Side-chain replacements in a minibinder for odorant-binding protein 76a

The target is odorant-binding protein 76a, isoform A, from Cyclorrhapha.

Target sequence: MRLNKYKDPLPLLVHSPNCRRYRSWQLLLGLLLLWPELCGGVNMQQFIQSLDMMRNGCMVKFKVPMEILNRIRDGDFDMEPNQDLLCYTKCVAQLAGVLTKKGEFSVSKAFAQVPIILPPELQTPAKNALTHCKEAQNAHKDTCAKVFYISKCMADFDRAHFKFP

Starting binder: NDDDEDAGTPLGRLRKMLQDLKNLRHRLAMFNYMFIQPKIDDLEEDEDDLSEDGKEELRRLRIIKTIIMTLIIIVTIMITIVRMMMQ

Folding the sequences together gives this model.
């Protein structure tokens, strides 16, 4: 029960006239305006935007040719990956929230992200591919390789419904 | 372009604006989800052991999150206004 020391530092911001006005105004407008969007789903355009955001976040960390990134976008993993490509795939998996704290791919976390990240038309195909490929990571010890090869398995299983960051 | 007749009508312009606003809101939400909230969660897990640099970083991240949430509310208001105009 010693968690109350984590009270946020916002007491100073709350006492600010600007902070109070923002907080009160934000809450009131948010409550009034969220009604029509209570269960907003991800559509295909928004899904592609999320893929582009993940790509942009990871391509600055790992030097992967754009040609290779464009091939894996559509499920073409038929190349000999170098370490930069392997760890690029792990980087996007981290952004998608499907890694454990130890940096290993989690099948359970991947299933949990399906309704959050994917548009409806890709959800059942992704569940089927993930079920089929859930053991593919076990052939590899390198956590970067684990992500690359489970992604390759899923792409090979159902390329028509596969998109990668 | 003559091939895009929705873009040329007043209702078509409102539909495009509505979609653009929804996409902007999605980008703001995903930026927070991917880049901001995970860092906040990591720092808060060990908050008692944070250095002064770590405490400052946590404070900056909380401010950034507040700004993003405020922008999401503003965009949601704009979405509602555009929907009213389409009725």
């Amino acid at each position: 029960m010693r968690l109350n020391k984590y009270k946020d530092p916002l007491p100073l911001l709350v006492h600010s006239p600007n902070c109070r006005r923002y907080r009160s105004w934000q809450l009131l407008l948010g409550l009034l305006l969220l009604w029509p969007e209570l269960c907003g789903g991800v559509n295909m355009q928004q899904f592609i935007q999320s893929l582009d955001m993940m790509r942009n976040g990871c391509m600055v960390k790992f030097k992967v040719p754009m040609e290779i990134l464009n091939r894996i976008r559509d499920g073409d993993f038929d190349m000999e990956p170098n370490q930069d490509l392997l760890c690029y795939t792990k980087c996007v998996a981290q952004l998608a929230g499907v890694l454990t704290k130890k940096g290993e791919f989690s099948v359970s976390k991947a299933f949990a992200q399906v309704p959050i990240i994917l548009p409806p038309e890709l959800q059942t195909p992704a569940k089927n591919a993930l079920t089929h490929c859930k053991e593919a990571q076990n052939a590899h010890k390198d956590t970067c390789a684990k992500v690359f090869y489970i992604s390759k398995c899923m792409a090979d299983f159902d390329r028509a419904h596969f998109k990668f960051p | 372009n003559d091939d895009d007749e929705d873009a040329g009508t007043p209702l078509g312009r409102l539909r495009k604006m509505l979609q653009d606003l929804k996409n902007l809101r999605h980008r703001l939400a995903m930026f927070n989800y991917m880049f901001i909230q995970p860092k906040i969660d990591d720092l808060e897990e060990d908050e008692d052991d944070l250095s002064e640099d770590g405490k400052e970083e946590l404070r900056r991240l909380r401010i950034i999150k507040t700004i993003i949430m405020t922008l999401i509310i503003i965009v949601t208001i704009m979405i509602t206004i555009v929907r009213m105009m389409m009725q």

All structures and outcomes described here are computational predictions, not laboratory measurements.

1. Is the binder likely to gain or lose affinity with tyrosine in place of Met34, on its first helix?

Result: It is predicted to lose a great deal relative to the parent, meaning the best design so far. Met34 nestles against the target's Ser50, Met53, Met54 and Leu95, whereas the tyrosine variant cannot be placed reliably on the target. This mostly nonpolar patch may suit a flexible chain better than a rigid, hydroxyl-tipped ring. The starting design remains the parent.

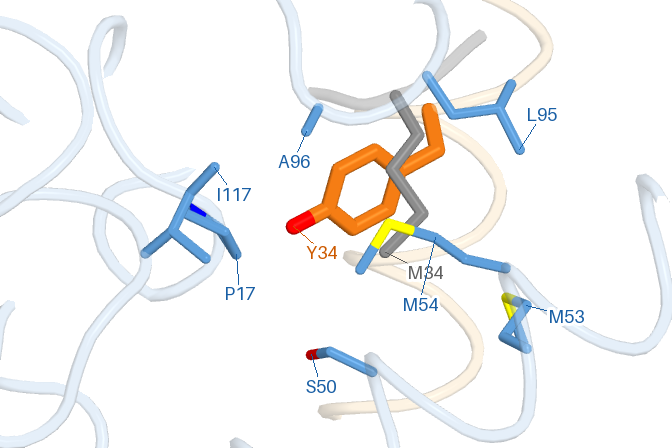
Tyrosine (orange) in place of binder Met34 (gray), with target residues in blue, including Ser50, Met53, Met54 and Leu95. Throughout, dashed lines are the polar contacts of just the one model drawn; the discussion ignores those that don't recur across predictions.

2. Suppose the binder's second helix takes glutamine in place of Ile73 and valine in place of Thr80. Would that be an upgrade?

Result: No, a predicted downgrade, and both are dropped. In the parent, Ile73 has no consistent target contact and Thr80 rests on the target's Leu33. The variant's binding position is uncertain, and neither replacement can be blamed alone.

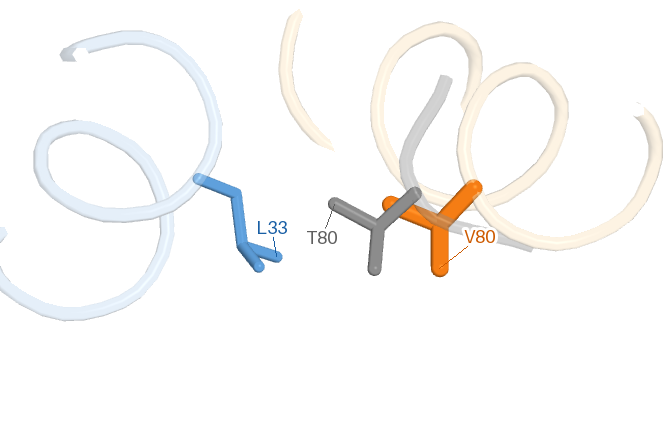
Valine in place of binder Thr80, with target Leu33.

3. How do histidine in place of Asn23 and isoleucine in place of Glu45, both on the first helix, alter the way the binder recognises the target?

Result: Predicted recognition worsens sharply, so the parent stands. Asn23 lies against the target's Gln49, and Glu45 forms a salt bridge with the target's Lys101. No dependable complex emerges for the variant. Isoleucine cannot supply that charge pair, but this trial does not separate the two replacements.

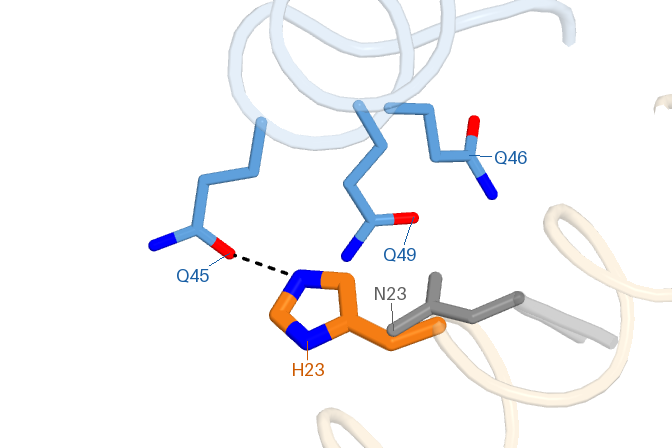
Histidine in place of binder Asn23, with target Gln45, Gln46 and Gln49.

4. Is affinity likely to rise or fall with phenylalanine in place of Asp48, in a binder loop?

Result: Likely neither; predicted affinity holds. The binder shifts on the target, but neither side chain makes a lasting contact, so the ring seems to find nothing to bury itself against. Asp48 stays.

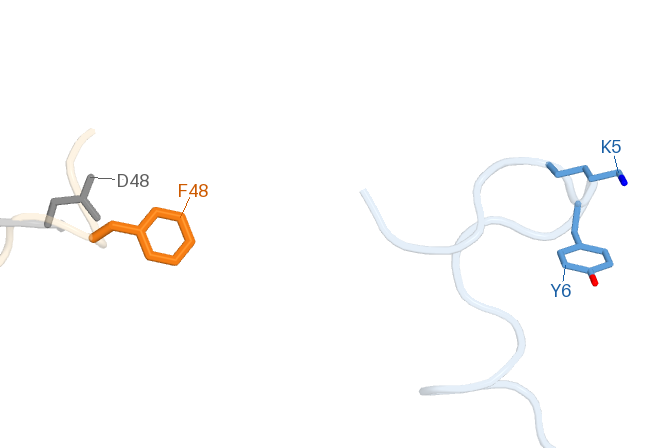
Phenylalanine in place of binder Asp48, with target Lys5 and Tyr6.

5. Would lysine in place of Tyr33, on the binder's first helix, be an upgrade for binding?

Result: Yes, a large predicted upgrade, and this becomes the parent. Tyrosine hydrogen-bonds to the target's Gln113. Lysine keeps that bond and also leans on the target's Ile117 as the binder repositions. Its slender chain plausibly offers nonpolar surface to the isoleucine while its amine reaches the glutamine, though the repositioning may contribute too.

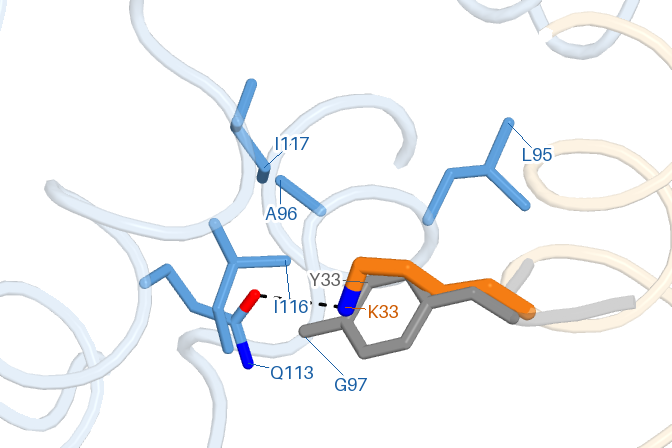
Lysine in place of binder Tyr33, with target residues including Gln113, Ile116 and Ile117.

6. What happens to recognition with glutamine in place of Lys22 on the binder's first helix and threonine in place of Ile73 on its second?

Result: Modelled recognition worsens, and neither is kept. Lys22 has a backbone hydrogen bond with the target's Gln46, while glutamine only grazes target Glu37 and Gln46. Position 73 has no stable contact either way, and binder Lys33 loses its packing against target Ile117. The contacts hint at position 22 without isolating it.

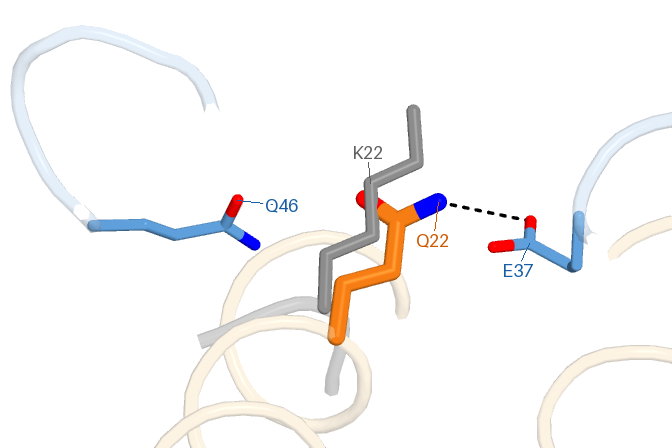
Glutamine in place of binder Lys22, with target Glu37 and Gln46.

7. Is the binder likely to gain or lose affinity with only histidine in place of Asn23?

Result: It is predicted to lose heavily, so Asn23 stays. Asparagine sits against the target's Gln49, but the histidine variant finds no convincing placement. The ring may be too bulky for this glutamine-rich stretch of target helix. This replacement could account for the loss in trial 3, although the parent there differs.

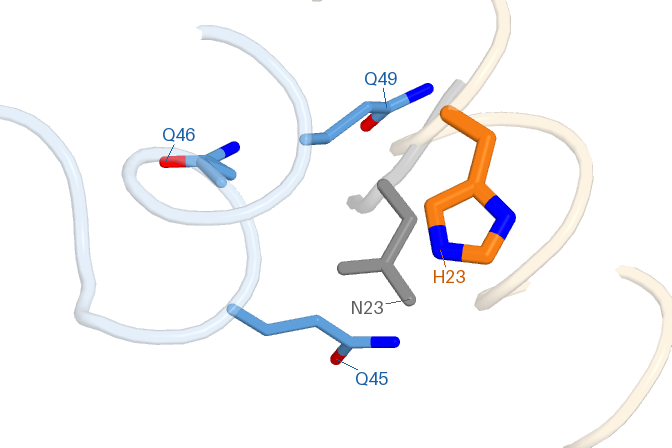
Histidine in place of binder Asn23, with target Gln45, Gln46 and Gln49.

8. Suppose the binder carries arginine in place of Lys33. Is that an upgrade?

Result: No, a computed downgrade, and lysine is retained. Arginine merely brushes the target's Gln113, Ile116 and Ile117, giving up lysine's hydrogen bond and packing. Binder Met34 also comes away from target Ser50. Positive charge alone is evidently insufficient, and lysine's narrow tip may fit better than the broad groups of arginine or tyrosine.

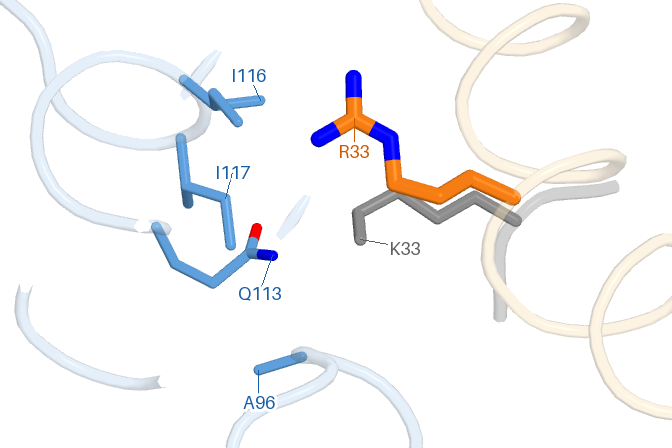
Arginine in place of binder Lys33, with target Ala96, Gln113, Ile116 and Ile117.

9. How does valine in place of Arg27, on the binder's first helix, alter recognition?

Result: Predicted recognition is essentially unchanged, and Arg27 remains. In this parent, arginine only skims the target's Gln49 and Met53, while valine settles against that methionine. The added nonpolar contact brings no clear benefit.

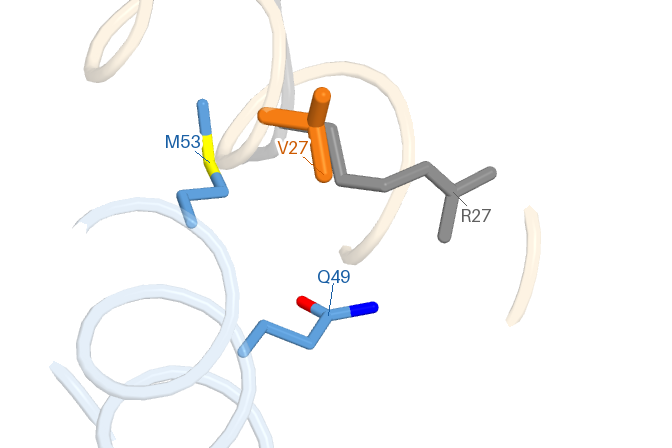
Valine in place of binder Arg27, with target Gln49 and Met53.

10. Is tryptophan in place of Met30, on the binder's first helix, likely to raise or lower affinity?

Result: It lowers predicted affinity greatly and is discarded. Met30 presses against the target's Met53, and with tryptophan the complex can no longer be modelled confidently. As at binder position 34, one helical turn away, a large aromatic group probably crowds a surface to which methionine can adapt.

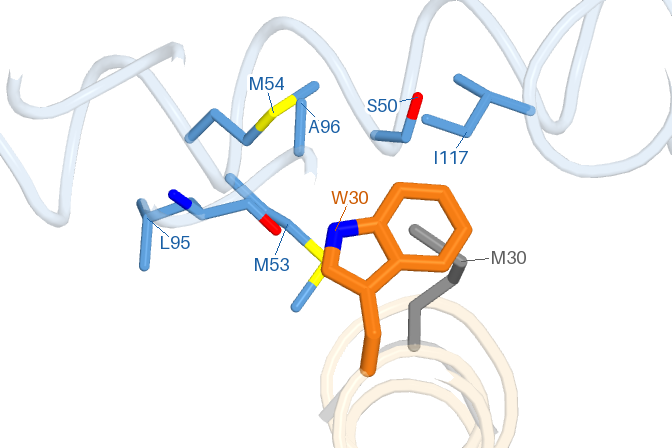
Tryptophan in place of binder Met30, with target residues including Ser50, Met53, Met54 and Leu95.

11. Would binding be upgraded by leucine in place of His26, on the binder's first helix?

Result: No, the prediction is a steep downgrade, so His26 stays. Histidine fits against the target's Val42 and Gln46, and hydrogen-bonds to target Ser50 and the backbone of Gln46. The leucine variant has no well-defined binding position. Its side chain cannot form hydrogen bonds, a likely reason for the loss.

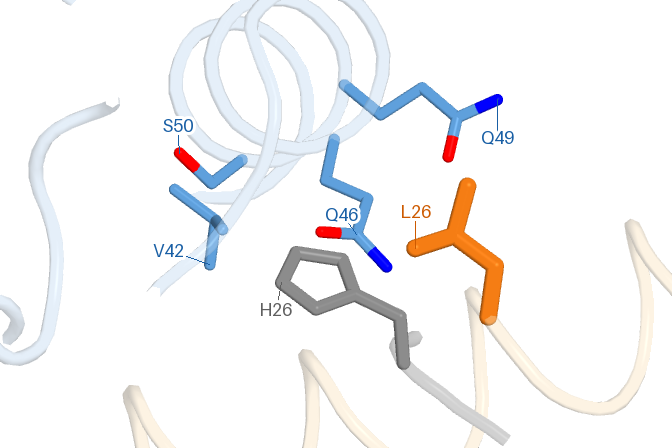
Leucine in place of binder His26, with target Val42, Gln46, Gln49 and Ser50.

12. How does arginine in place of Lys22 change the binder's recognition of the target?

Result: Predicted recognition improves, making this the parent. Arginine preserves the backbone hydrogen bond with target Gln46 and adds a salt bridge to target Glu37, perhaps through its longer reach. Binder Arg25 also gains a hydrogen bond to that glutamate's backbone, and binder Ile79 now rests against the same residue.

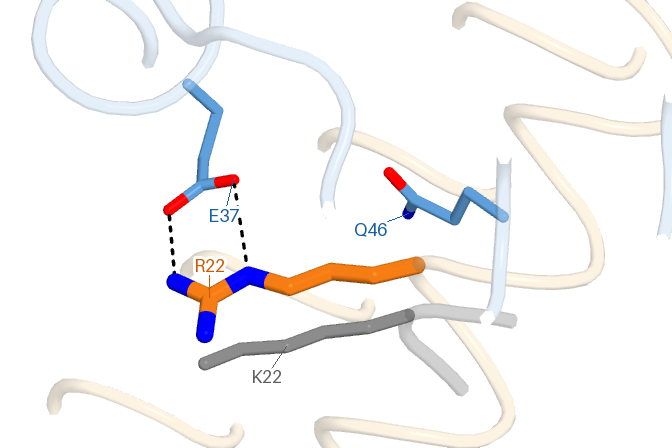
Arginine in place of binder Lys22, with target Glu37 and Gln46.

13. Is the binder likely to gain or lose affinity with leucine in place of Arg22?

Result: It is expected to lose affinity, and Arg22 is kept. The backbone hydrogen bond with target Gln46 survives, but the salt bridge to target Glu37 disappears, along with the contacts just gained by binder Arg25 and Ile79. This supports the idea that arginine's charged tip helps organise the binder around that glutamate.

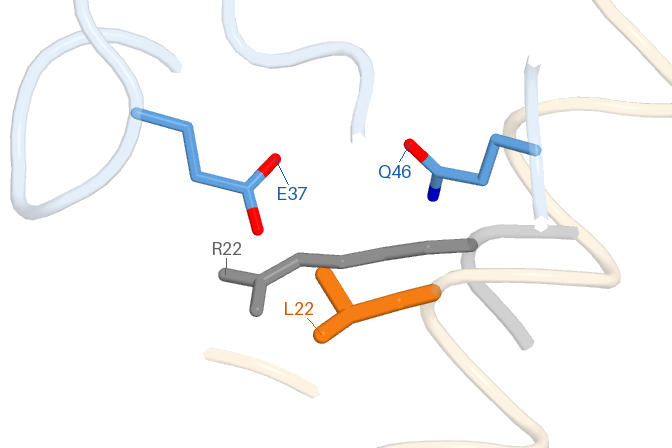
Leucine in place of binder Arg22, with target Glu37 and Gln46.

14. Suppose the binder has lysine in place of Arg27. Would that be an upgrade?

Result: No, the prediction is more of a wash, and the parent stands. Arginine here lies against the target's Met53, whereas lysine lies against the target's Gln49. With valine also making little difference, the position appears tolerant.

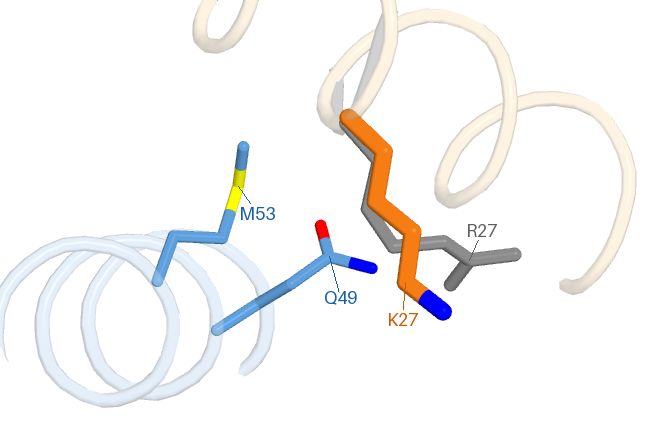
Lysine in place of binder Arg27, with target Gln49 and Met53.

15. How is recognition affected by histidine in place of Phe31 on the binder's first helix and alanine in place of Ile79 on its second?

Result: Modelled recognition improves, and both pass into the new parent. Position 31 stays in glancing contact with target Met53, and position 79 still sits against target Glu37. Binder Arg83 gains a hydrogen bond to the backbone of target Leu33 while losing its packing against Glu37. The smaller alanine might let it rearrange, but the credit belongs to the pair.

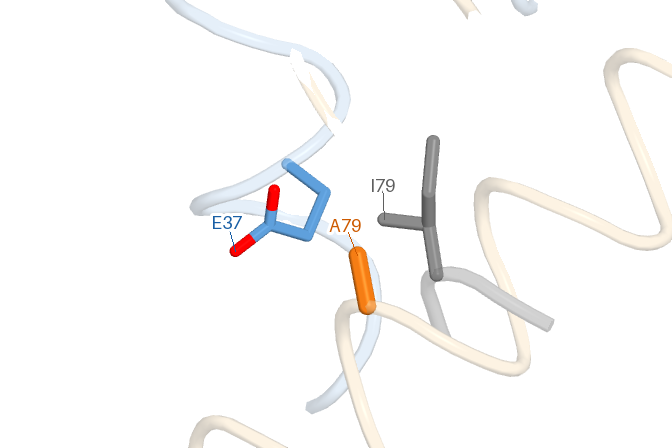
Alanine in place of binder Ile79, with target Glu37.

16. Is affinity likely to rise or fall with aspartate in place of the binder's Glu45?

Result: Likely neither; computed affinity holds, and Glu45 stays. Both acids form the salt bridge with the target's Lys101, whose flexible side chain can presumably accommodate a shorter partner.

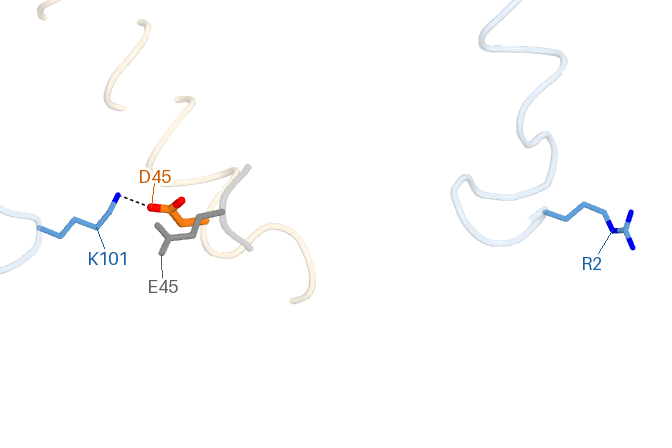
Aspartate in place of binder Glu45, with target Arg2 and Lys101.

17. Would phenylalanine in place of Thr70, on the binder's second helix, be an upgrade?

Result: No, predicted binding is about the same, and Thr70 remains. Neither residue touches the target consistently, so the extra nonpolar surface apparently goes unused.

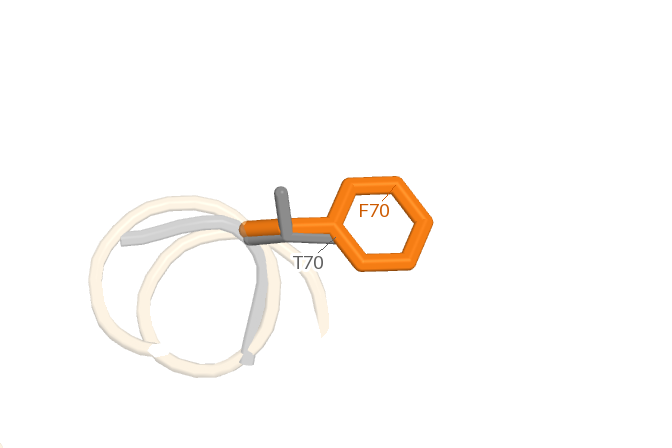
Phenylalanine in place of binder Thr70, with no target residue near enough to be drawn.

The best design overall carries arginine in place of Lys22, histidine in place of Phe31, lysine in place of Tyr33 and alanine in place of Ile79. It is predicted to bind far better than the starting design, with a confidently modelled interface.

Final binder: NDDDEDAGTPLGRLRKMLQDLRNLRHRLAMHNKMFIQPKIDDLEEDEDDLSEDGKEELRRLRIIKTIIMTLIIIVTIMATIVRMMMQ

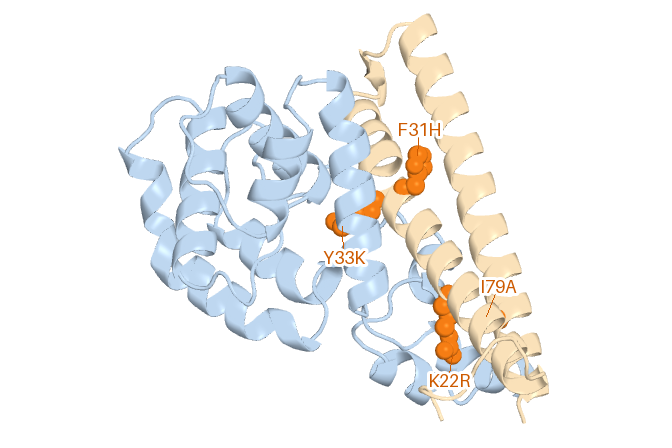
The whole final complex, with the target pale blue, the binder pale orange and the side chains that differ from the start as orange spheres.

The predictions favor a binder whose first helix lays flexible nonpolar side chains, Met30 and Met34, against the target patch formed by Met53, Met54 and Leu95. Binder Phe35, never varied, extends the contact to target Gly57. Around this core, they favor histidine at binder position 26 for hydrogen bonds to target Gln46 and Ser50, a compact asparagine at 23 for target Gln45 and Gln49, and a slim lysine at 33 for target Gln113 and Ile117.

They also favor positive charge around the target's Glu37, supplied by binder Arg22 together with the unvaried Arg25 and Arg83. Binder His31 and Ala79 are supported only as a pair. Either acid at binder position 45 can pair with target Lys101, position 27 accepts arginine, lysine or valine, and phenylalanine at 48 or 70 adds no clear benefit.

The binder replacements most strongly disfavored are tryptophan at 30, tyrosine at 34, histidine at 23 and leucine at 26. Arginine at 33 and leucine at 22 also weaken predicted binding, though less severely.